Swapping residues in a nanobody against PAE1111

The target is the uncharacterized protein PAE1111 from Pyrobaculum aerophilum: MEFSVGGVEVVLMRGDITEVEADAIVNAANSYLEHGGGVAGAIVRKGGQVIQEESREWVRKHGPVPVGDVAVTSAGRLKAKYVIHAVGPRCGVEPIEKLAEAVKNALLKAEELGLVSIALPAISTGIFGCPYDAAAEQMATAIREVAPALRSIRRILVVLYGEEAYQKFLEVFKKHLPGGRL

The starting nanobody, numbered sequentially like the target, is: QVQLVESGGGMVQPGGSLRLSCAASGFTFSVHYMSWVRRAPGKGPEWVSTIGHSGSSTSYADSVKGRFTISRDNAKNTLYLQMNSLKPEDTALYYCATFTIIDGEPHDHWGQGTQVTVSS

In silico complex, binder last:
């Protein structure tokens, strides 16, 4: 499913984000950038240990990445130039609006890097406990608010692993993004 | 051009307090998270505290939890560190730090630092 937001193509797709080709791949990260499971674990397994090594060095130098903020590492063997590690909220612990902040910061960081395309997973949904529809609403809000200001980024891929996640994101994106009707 | 300028250091007795400030310019302060890092004599850099871009998310090294408070004023482009119950082990050069993108690459930025000396 495709949308156009402020002249930026937004593609909602089902797939494995570690197999996607984009200038940046966003990781659904924790603040300590310890990539054990879920999307984060898959990114290190497929991209290589260099991603985890650079993540540990980042935290040593800058401390834990705050909820709503991002870090940047190389992408190792992934089909990308960078991994942008976005730290979303744990639902029930941090405010859900931090999810939109994390996505906005990931998009703006990719823009600052001069990139053309970026791939995003569902942020905060696995062990972080945010329901798919709430996460999708926050991600759609972030894309809608930031996309009109993007000049370098022209393509945003939103890559959902499971069918349930995809259908929930599809429902929400159709409501919240302009040009989302077939 | 990124500039970070720390101030507010000085000499203080154990148990005393200091408030550090960091004036930031040359980048969009309100969308960058900020850290305090310290370097004690003969040691490498040690992370002290981090605050998210909006000011609502904070974290601290175990050695300073409960004694130090990080804050920011995005309207004034200023980062703060309130240091209470200071110990001789807190003696160090204190830097504020961030990263930005320059020419398509991430770069760390540090100020010149402000000296904190805790001694009787």
């Amino acid at each position: 499913m495709e949308f156009s937001v402020g002249g930026v193509e937004v593609v909602l797709m089902r797939g494995d984000i570690t197999e996607v080709e984009a200038d940046a791949i966003v990781n659904a990260a924790n603040s300590y950038l310890e990539h054990g499971g879920g999307v984060a674990g898959a990114i290190v397994r497929k991209g290589g240990q260099v991603i985890q090594e650079e993540s540990r060095e980042w935290v040593r130098k800058h401390g834990p990445v705050p909820v709503g903020d991002v870090a940047v590492t190389s992408a190792g063997r992934l089909k990308a130039k960078y991994v942008i590690h976005a730290v979303g909220p744990r639902c029930g612990v941090e405010p859900i609006e931090k999810l939109a902040e994390a996505v906005k910061n990931a998009l703006l960081k990719a823009e600052e890097l001069g990139l053309v395309s970026i791939a995003l997973p569902a942020i905060s949904t696995g062990i972080f406990g945010c329901p798919y529809d709430a996460a999708a609403e926050q991600m759609a809000t972030a894309i809608r608010e930031v996309a009109p200001a993007l000049r370098s980024i022209r393509r945003i891929l939103v890559v959902l692993y499971g069918e349930e996640a995809y259908q929930k994101f599809l429902e929400v994106f159709k409501k919240h993004l302009p040009g989302g009707r077939l | 051009q990124v500039q970070l300028v720390e101030s507010g250091g000085g000499m203080v007795q154990p148990g005393g307090s200091l408030r550090l400030s960091c004036a930031a310019s040359g980048f969009t302060f309100s969308v960058h998270y900020m850290s305090w890092v310290r370097r004690a004599p003969g040691k490498g850099p040690e992370w002290v505290s981090t605050i998210g871009h909006s000011g609502s998310s904070t974290s601290y090294a175990d050695s300073v939890k409960g004694r130090f408070t990080i804050s920011r004023d995005n309207a004034k482009n200023t980062l703060y560190l309130q240091m209470n119950s200071l110990k001789p082990e807190d003696t160090a050069l204190y830097y504020c730090a961030t990263f930005t993108i320059i020419d398509g690459e991430p770069h760390d930025h540090w100020g010149q630092g402000t000296q904190v000396t805790v001694s009787s």

All structures and outcomes here are computed predictions, and no binding has been measured.

The first mutant combines p.Ser57Met, p.Phe99Glu and p.Asp108Glu. In the starting binder, Ser57 hydrogen-bonds to the backbone of target Val67, Phe99 rests against target Trp58 and Lys109, and Asp108 makes a salt bridge to target Lys61 and a hydrogen bond to target His62. Computed binding goes down sharply, and the starting design remains the parent sequence. The binder cannot be placed reliably, perhaps because a charge replaces an aromatic contact, though no swap is isolated.

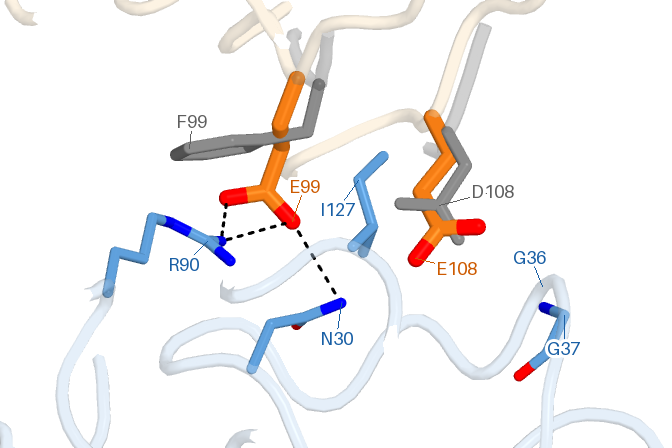
The swaps p.Phe99Glu and p.Asp108Glu, with old side chains (gray) overlaid on the new (orange), near target Asn30, Arg90 and Ile127 (blue). Only one of the repeated predictions is pictured each time, with dashes for its possible hydrogen bonds; only those that persist from model to model count as bonds in the text.

Next come p.Val31Arg, p.His53Ser and p.Ser57Val. Binder Val31 grazes target Asp69 and Asn105, binder His53 hydrogen-bonds to both and to target Glu101, and binder Ser57 bonds to target Val67. The set is predicted to strengthen binding and becomes the parent sequence. Arg31 now lies against target Leu108, Ser53 keeps bonding to target Asp69, and Val57 meets target Pro66. Added nonpolar contact may outweigh the lost hydrogen bonds, but the credit belongs to the set.

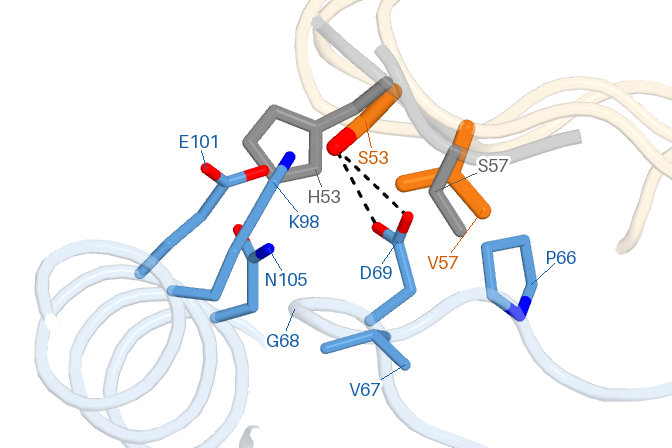
The swaps p.His53Ser and p.Ser57Val beside target Pro66, Val67, Asp69 and Glu101.

The swaps p.His32Arg and p.Thr50Leu replace a histidine that brushes target Lys109 and Glu112, and a threonine that touches target Pro66 and hydrogen-bonds to the target's His62 backbone. The predicted effect is strongly negative, so both are dropped. No dependable complex emerges. Leucine cannot supply threonine's hydrogen bond, and arginine might repel target Lys109.

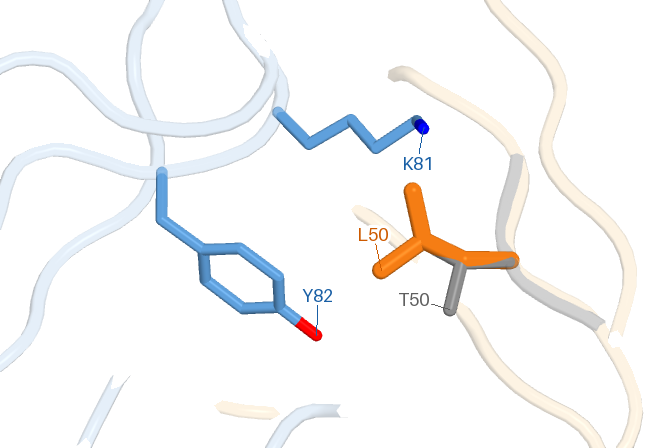
The p.Thr50Leu site, old binder overlaid, with target Lys81 and Tyr82.

Another mutant pairs p.His32Asn with p.Pro106Leu. Both old residues make only faint contact, His32 with target Lys109 and Glu112, and Pro106 with target Tyr82 and Leu113. Computed binding goes up, and both swaps are carried forward. Asn32 hydrogen-bonds to target Lys109 and Leu106 leans on target Trp58. The pair plausibly helps by giving an amine a polar partner and an aromatic ring a nonpolar one.

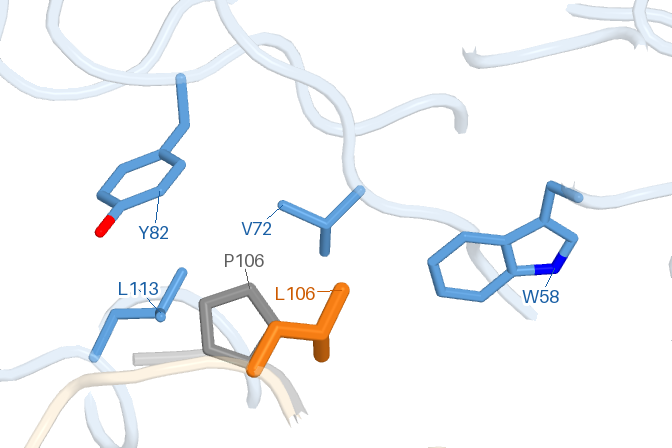
The p.Pro106Leu site with target Trp58, Val72, Tyr82 and Leu113.

With p.Ile101Tyr, the change falls on a CDR3 residue nestled against target Lys109, Glu112 and Leu113. It is computed to be highly unfavorable and is discarded. Tyrosine keeps those neighbors, reaches target Val72 and bonds through its backbone to target Glu112. However, binder Asn32 and Trp47 lose their hydrogen bonds to target Lys109 and His62, respectively, suggesting that the ring fits only by shifting the binder.

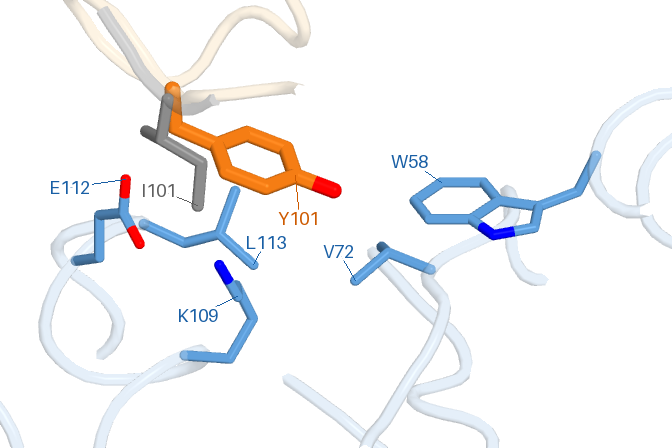
The p.Ile101Tyr site with target Val72, Lys109, Glu112 and Leu113.

In CDR1, p.Asn32Glu and p.Tyr33Lys come together. Asn32 bonds to target Lys109, while Tyr33 hydrogen-bonds to target Trp58 and lies over target Pro66 and Asp69. The pair is predicted to weaken binding greatly, and the parent sequence stands. The binder's placement becomes uncertain. One possible cause is that flexible lysine cannot reproduce tyrosine's flat packing surface.

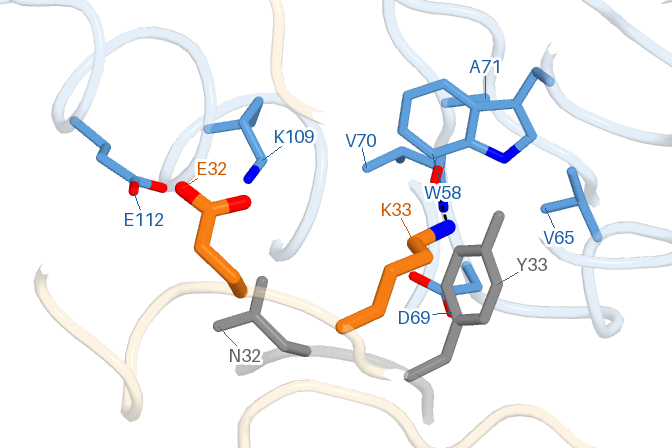
The swaps p.Asn32Glu and p.Tyr33Lys near target Trp58, Asp69, Lys109 and Glu112.

The next mutant carries p.Ile101Gln and p.Gly104Lys. Ile101 sits against target Lys109, Glu112 and Leu113, and Gly104 skims target Tyr82, Glu112 and Leu113. The predicted effect is negative, and neither is kept. Gln101 no longer packs against target Lys109, Lys104 makes little contact, and binder Leu106 leaves target Trp58. Hydrogen bonds appear elsewhere but apparently do not repay the lost packing.

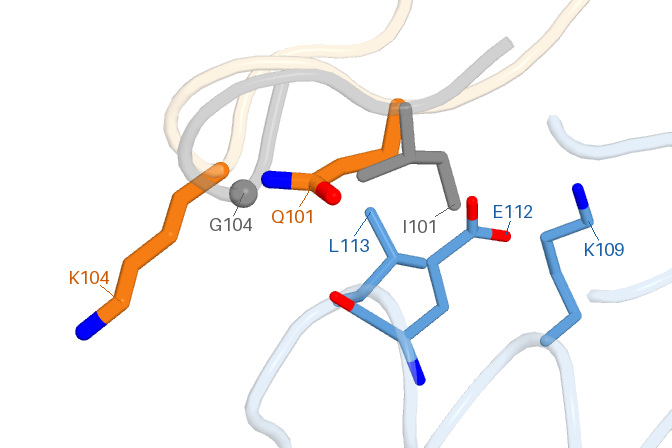
The swaps p.Ile101Gln and p.Gly104Lys with target Lys109, Glu112 and Leu113.

The swaps p.Tyr33Val and p.Ser53Arg alter two partners of target Asp69: the serine hydrogen-bonds to it, and the tyrosine also engages target Trp58 and Pro66. Computed binding falls steeply, so the pair is set aside. There is no trustworthy arrangement to inspect, but valine may be too small to replace the ring, and arginine may crowd the serine's site.

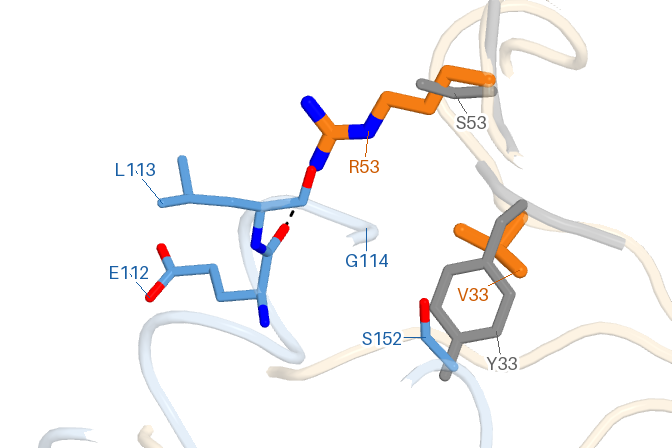
The swaps p.Tyr33Val and p.Ser53Arg, old binder overlaid, near target Glu112, Leu113 and Ser152.

On its own, p.Asp108Gln changes the aspartate that pairs with target Lys61 and bonds to target His62. This swap is computed to be unfavorable and is not retained. Glutamine preserves the hydrogen bond but, being neutral, loses the salt bridge. Charge therefore seems to be part of what this position contributes.

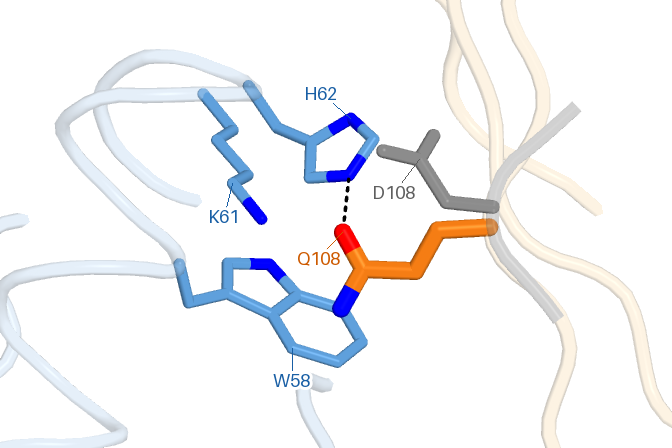
The p.Asp108Gln site with target Trp58, Lys61 and His62.

The same aspartate, with the same links to target Lys61 and His62, is then changed by p.Asp108Glu. Computed binding goes down, and aspartate stays. Glutamate keeps both links and adds packing, yet binder Ser54 loses its hydrogen bond to target Lys98. The longer side chain may nudge the binder, which would mean that reach matters along with charge.

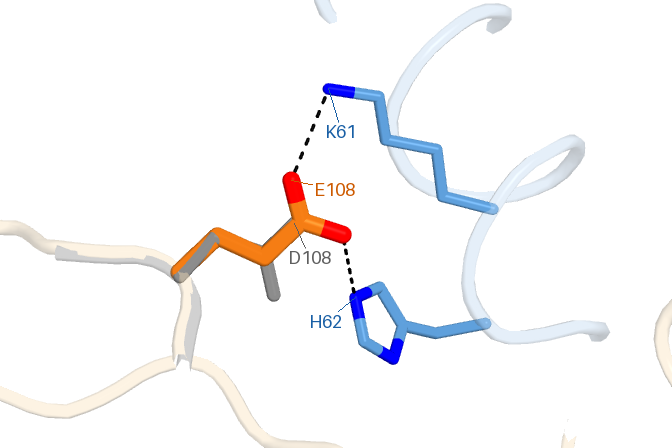
The p.Asp108Glu site with target Lys61 and His62.

In CDR2, p.Val57Leu replaces the valine resting on target Pro66. The predicted effect is large and negative, leaving the parent sequence unchanged. Leucine contacts target Val67 and Lys98 instead. Binder Arg39 approaches the like-charged target Arg60, and binder Arg31, Asn32 and Trp47 lose contacts. A single added carbon appears to change how the whole nanobody sits.

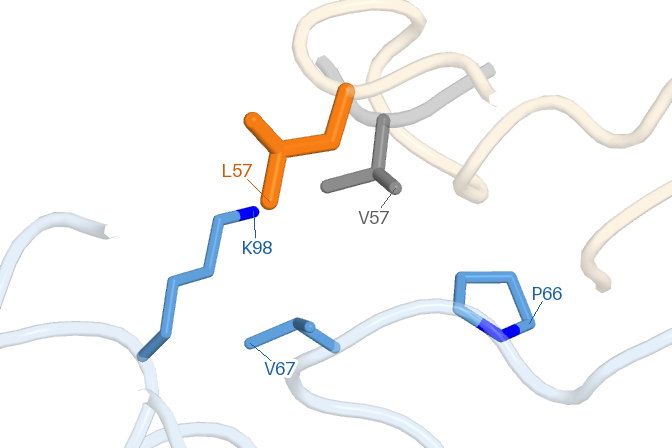
The p.Val57Leu site with target Pro66, Val67 and Lys98.

The swap p.Gly52Phe changes a glycine in light contact with target Pro66 and Asp69. It is predicted to weaken binding severely and is dropped. With no reliable complex, contacts cannot explain the result, though a large nonpolar ring may be hard to accommodate here.

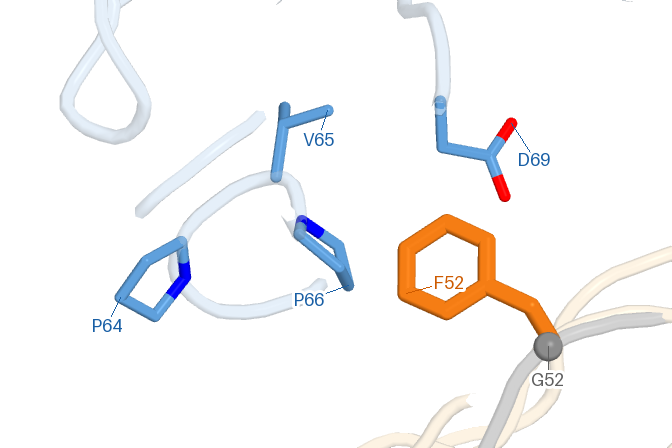
The p.Gly52Phe site, old binder overlaid, with target Pro64, Val65, Pro66 and Asp69.

Another mutant joins p.Arg31Lys, p.Ser53His and p.Asp108Ala. In the parent sequence, Arg31 touches target Leu108 and forms a salt bridge with target Glu112, Ser53 bonds to target Asp69, and Asp108 holds target Lys61 and His62. The combination is computed to be very unfavorable and is rejected. The binder finds no well-defined position. Losing the aspartate probably contributes, given the single swaps there.

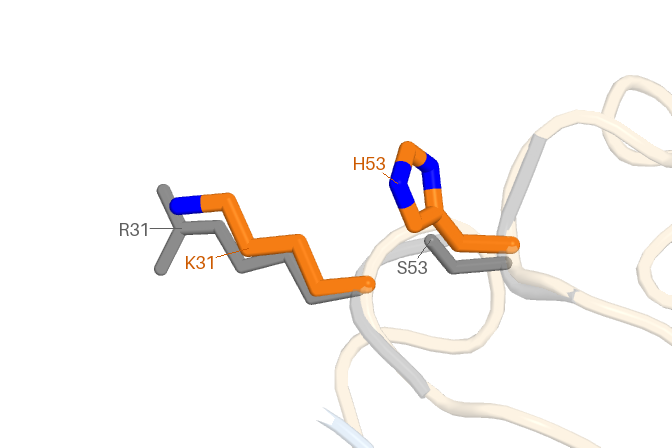
The swaps p.Arg31Lys and p.Ser53His, with the old binder overlaid.

With p.Arg31Asn, only the arginine contacting target Leu108 and Glu112 changes. Predicted binding weakens, so arginine remains. Asn31 bonds through its backbone to target Lys109, but the old contacts disappear, as does binder Asn32's bond to that lysine. Asparagine presumably lacks the length and charge suited to this target helix.

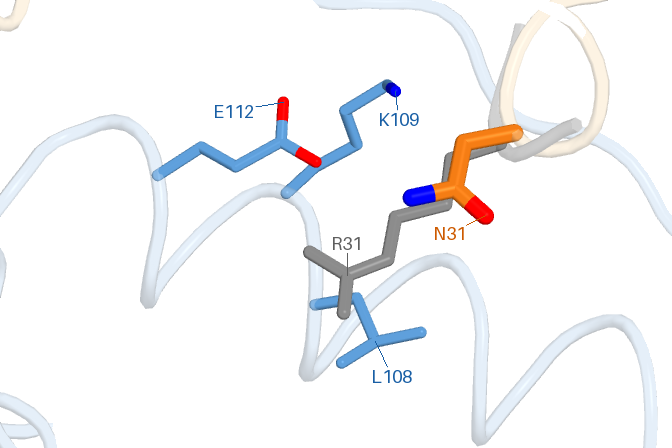
The p.Arg31Asn site with target Leu108, Lys109 and Glu112.

Next, p.Tyr33Gln and p.Ser53Ala replace the tyrosine that meets target Trp58, Pro66 and Asp69, and the serine bonded to that aspartate. Computed binding drops a long way, and neither swap survives. Gln33 only grazes its surroundings, while Ala53 retains just the backbone bond to target Asp69. Loss of the ring, the serine hydroxyl or both could be responsible.

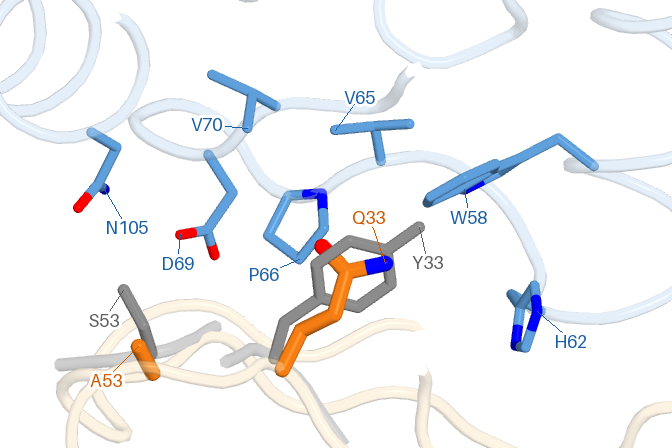
The swaps p.Tyr33Gln and p.Ser53Ala with target Trp58, Pro66 and Asp69.

The swaps p.Gly52His, p.Val57Trp and p.Ala97Asn arrive together. Gly52 brushes target Pro66 and Asp69, Val57 rests on that proline, and Ala97 just reaches target His62. The predicted effect is negative, and the parent sequence is kept. All three new residues find partners: His52 bonds to target Glu101, Trp57 covers target Pro66 and Val67, and Asn97 bonds to target Lys61 and His62. Yet binder Arg31, Asn32 and Trp47 lose contacts, which may outweigh these gains.

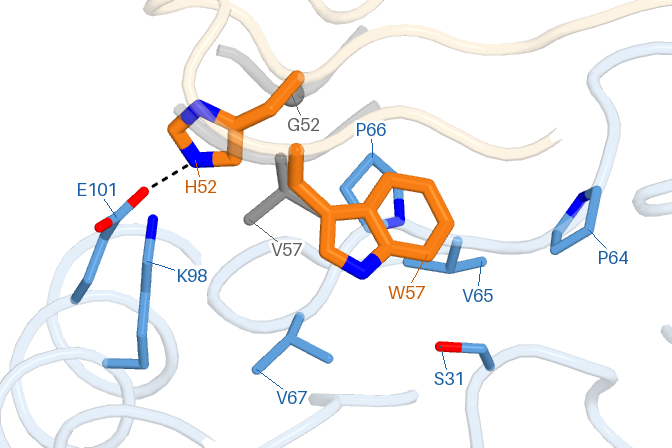
The swaps p.Gly52His and p.Val57Trp with target Pro66, Val67 and Glu101.

The swap p.Thr50Asn changes the threonine that touches target Pro66 and bonds to the target's His62 backbone. It is computed to be favorable and is kept. Asn50 hydrogen-bonds to the backbone of both target His62 and Pro64, and binder Tyr33 gains packing against target His62. An amide seems to match this loop's exposed backbone better than a lone hydroxyl.

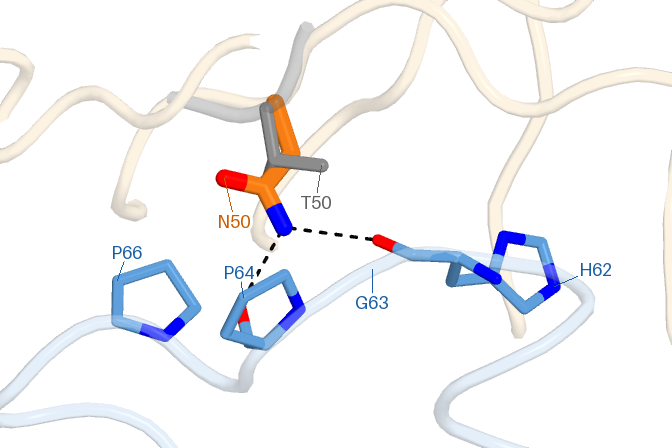
The p.Thr50Asn site with target His62, Gly63, Pro64 and Pro66.

The best design overall carries p.Val31Arg, p.His32Asn, p.Thr50Asn, p.His53Ser, p.Ser57Val and p.Pro106Leu. Its interface is modelled with confidence, and its predicted binding is far better than at the start: QVQLVESGGGMVQPGGSLRLSCAASGFTFSRNYMSWVRRAPGKGPEWVSNIGSSGSVTSYADSVKGRFTISRDNAKNTLYLQMNSLKPEDTALYYCATFTIIDGELHDHWGQGTQVTVSS

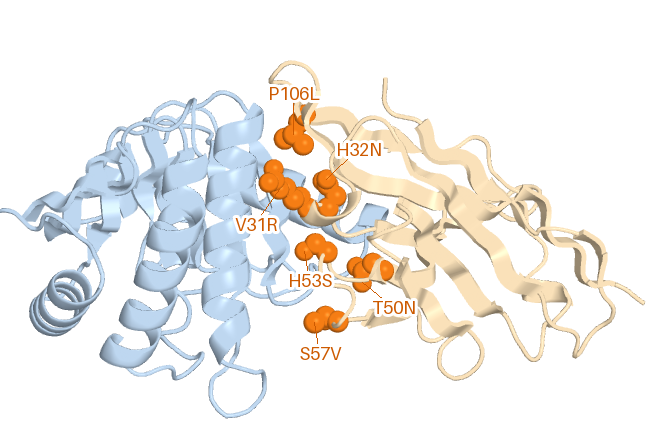
The final complex, with the target pale blue, the binder pale orange and the changed side chains as orange spheres.

The predictions favor a binder that follows the target's surface from Trp58 to Asp69 closely. Aromatic binder residues Tyr33, Trp47 and Phe99 supply packing, with compact Val57 against target Pro66. Binder Ser35 and Asn50 offer hydrogen bonds to the target backbone, Ser53 bonds to target Asp69, and short, acidic Asp108 pairs with target Lys61 and His62.

Along the target helix from Lys98 to Leu113, the favored binder has small polar residues at 32, 54 and 56, a long arginine at 31 and a branched, nonpolar isoleucine at 101. Nearby, its Leu106 ends up against target Val72. The predictions argue against enlarging binder positions 52, 57 or 101, shortening 31, and lengthening or neutralizing 108. They also disfavor replacing Tyr33, though that is tested only alongside other swaps. Above all, they favor new contacts that leave the rest of the interface largely in place.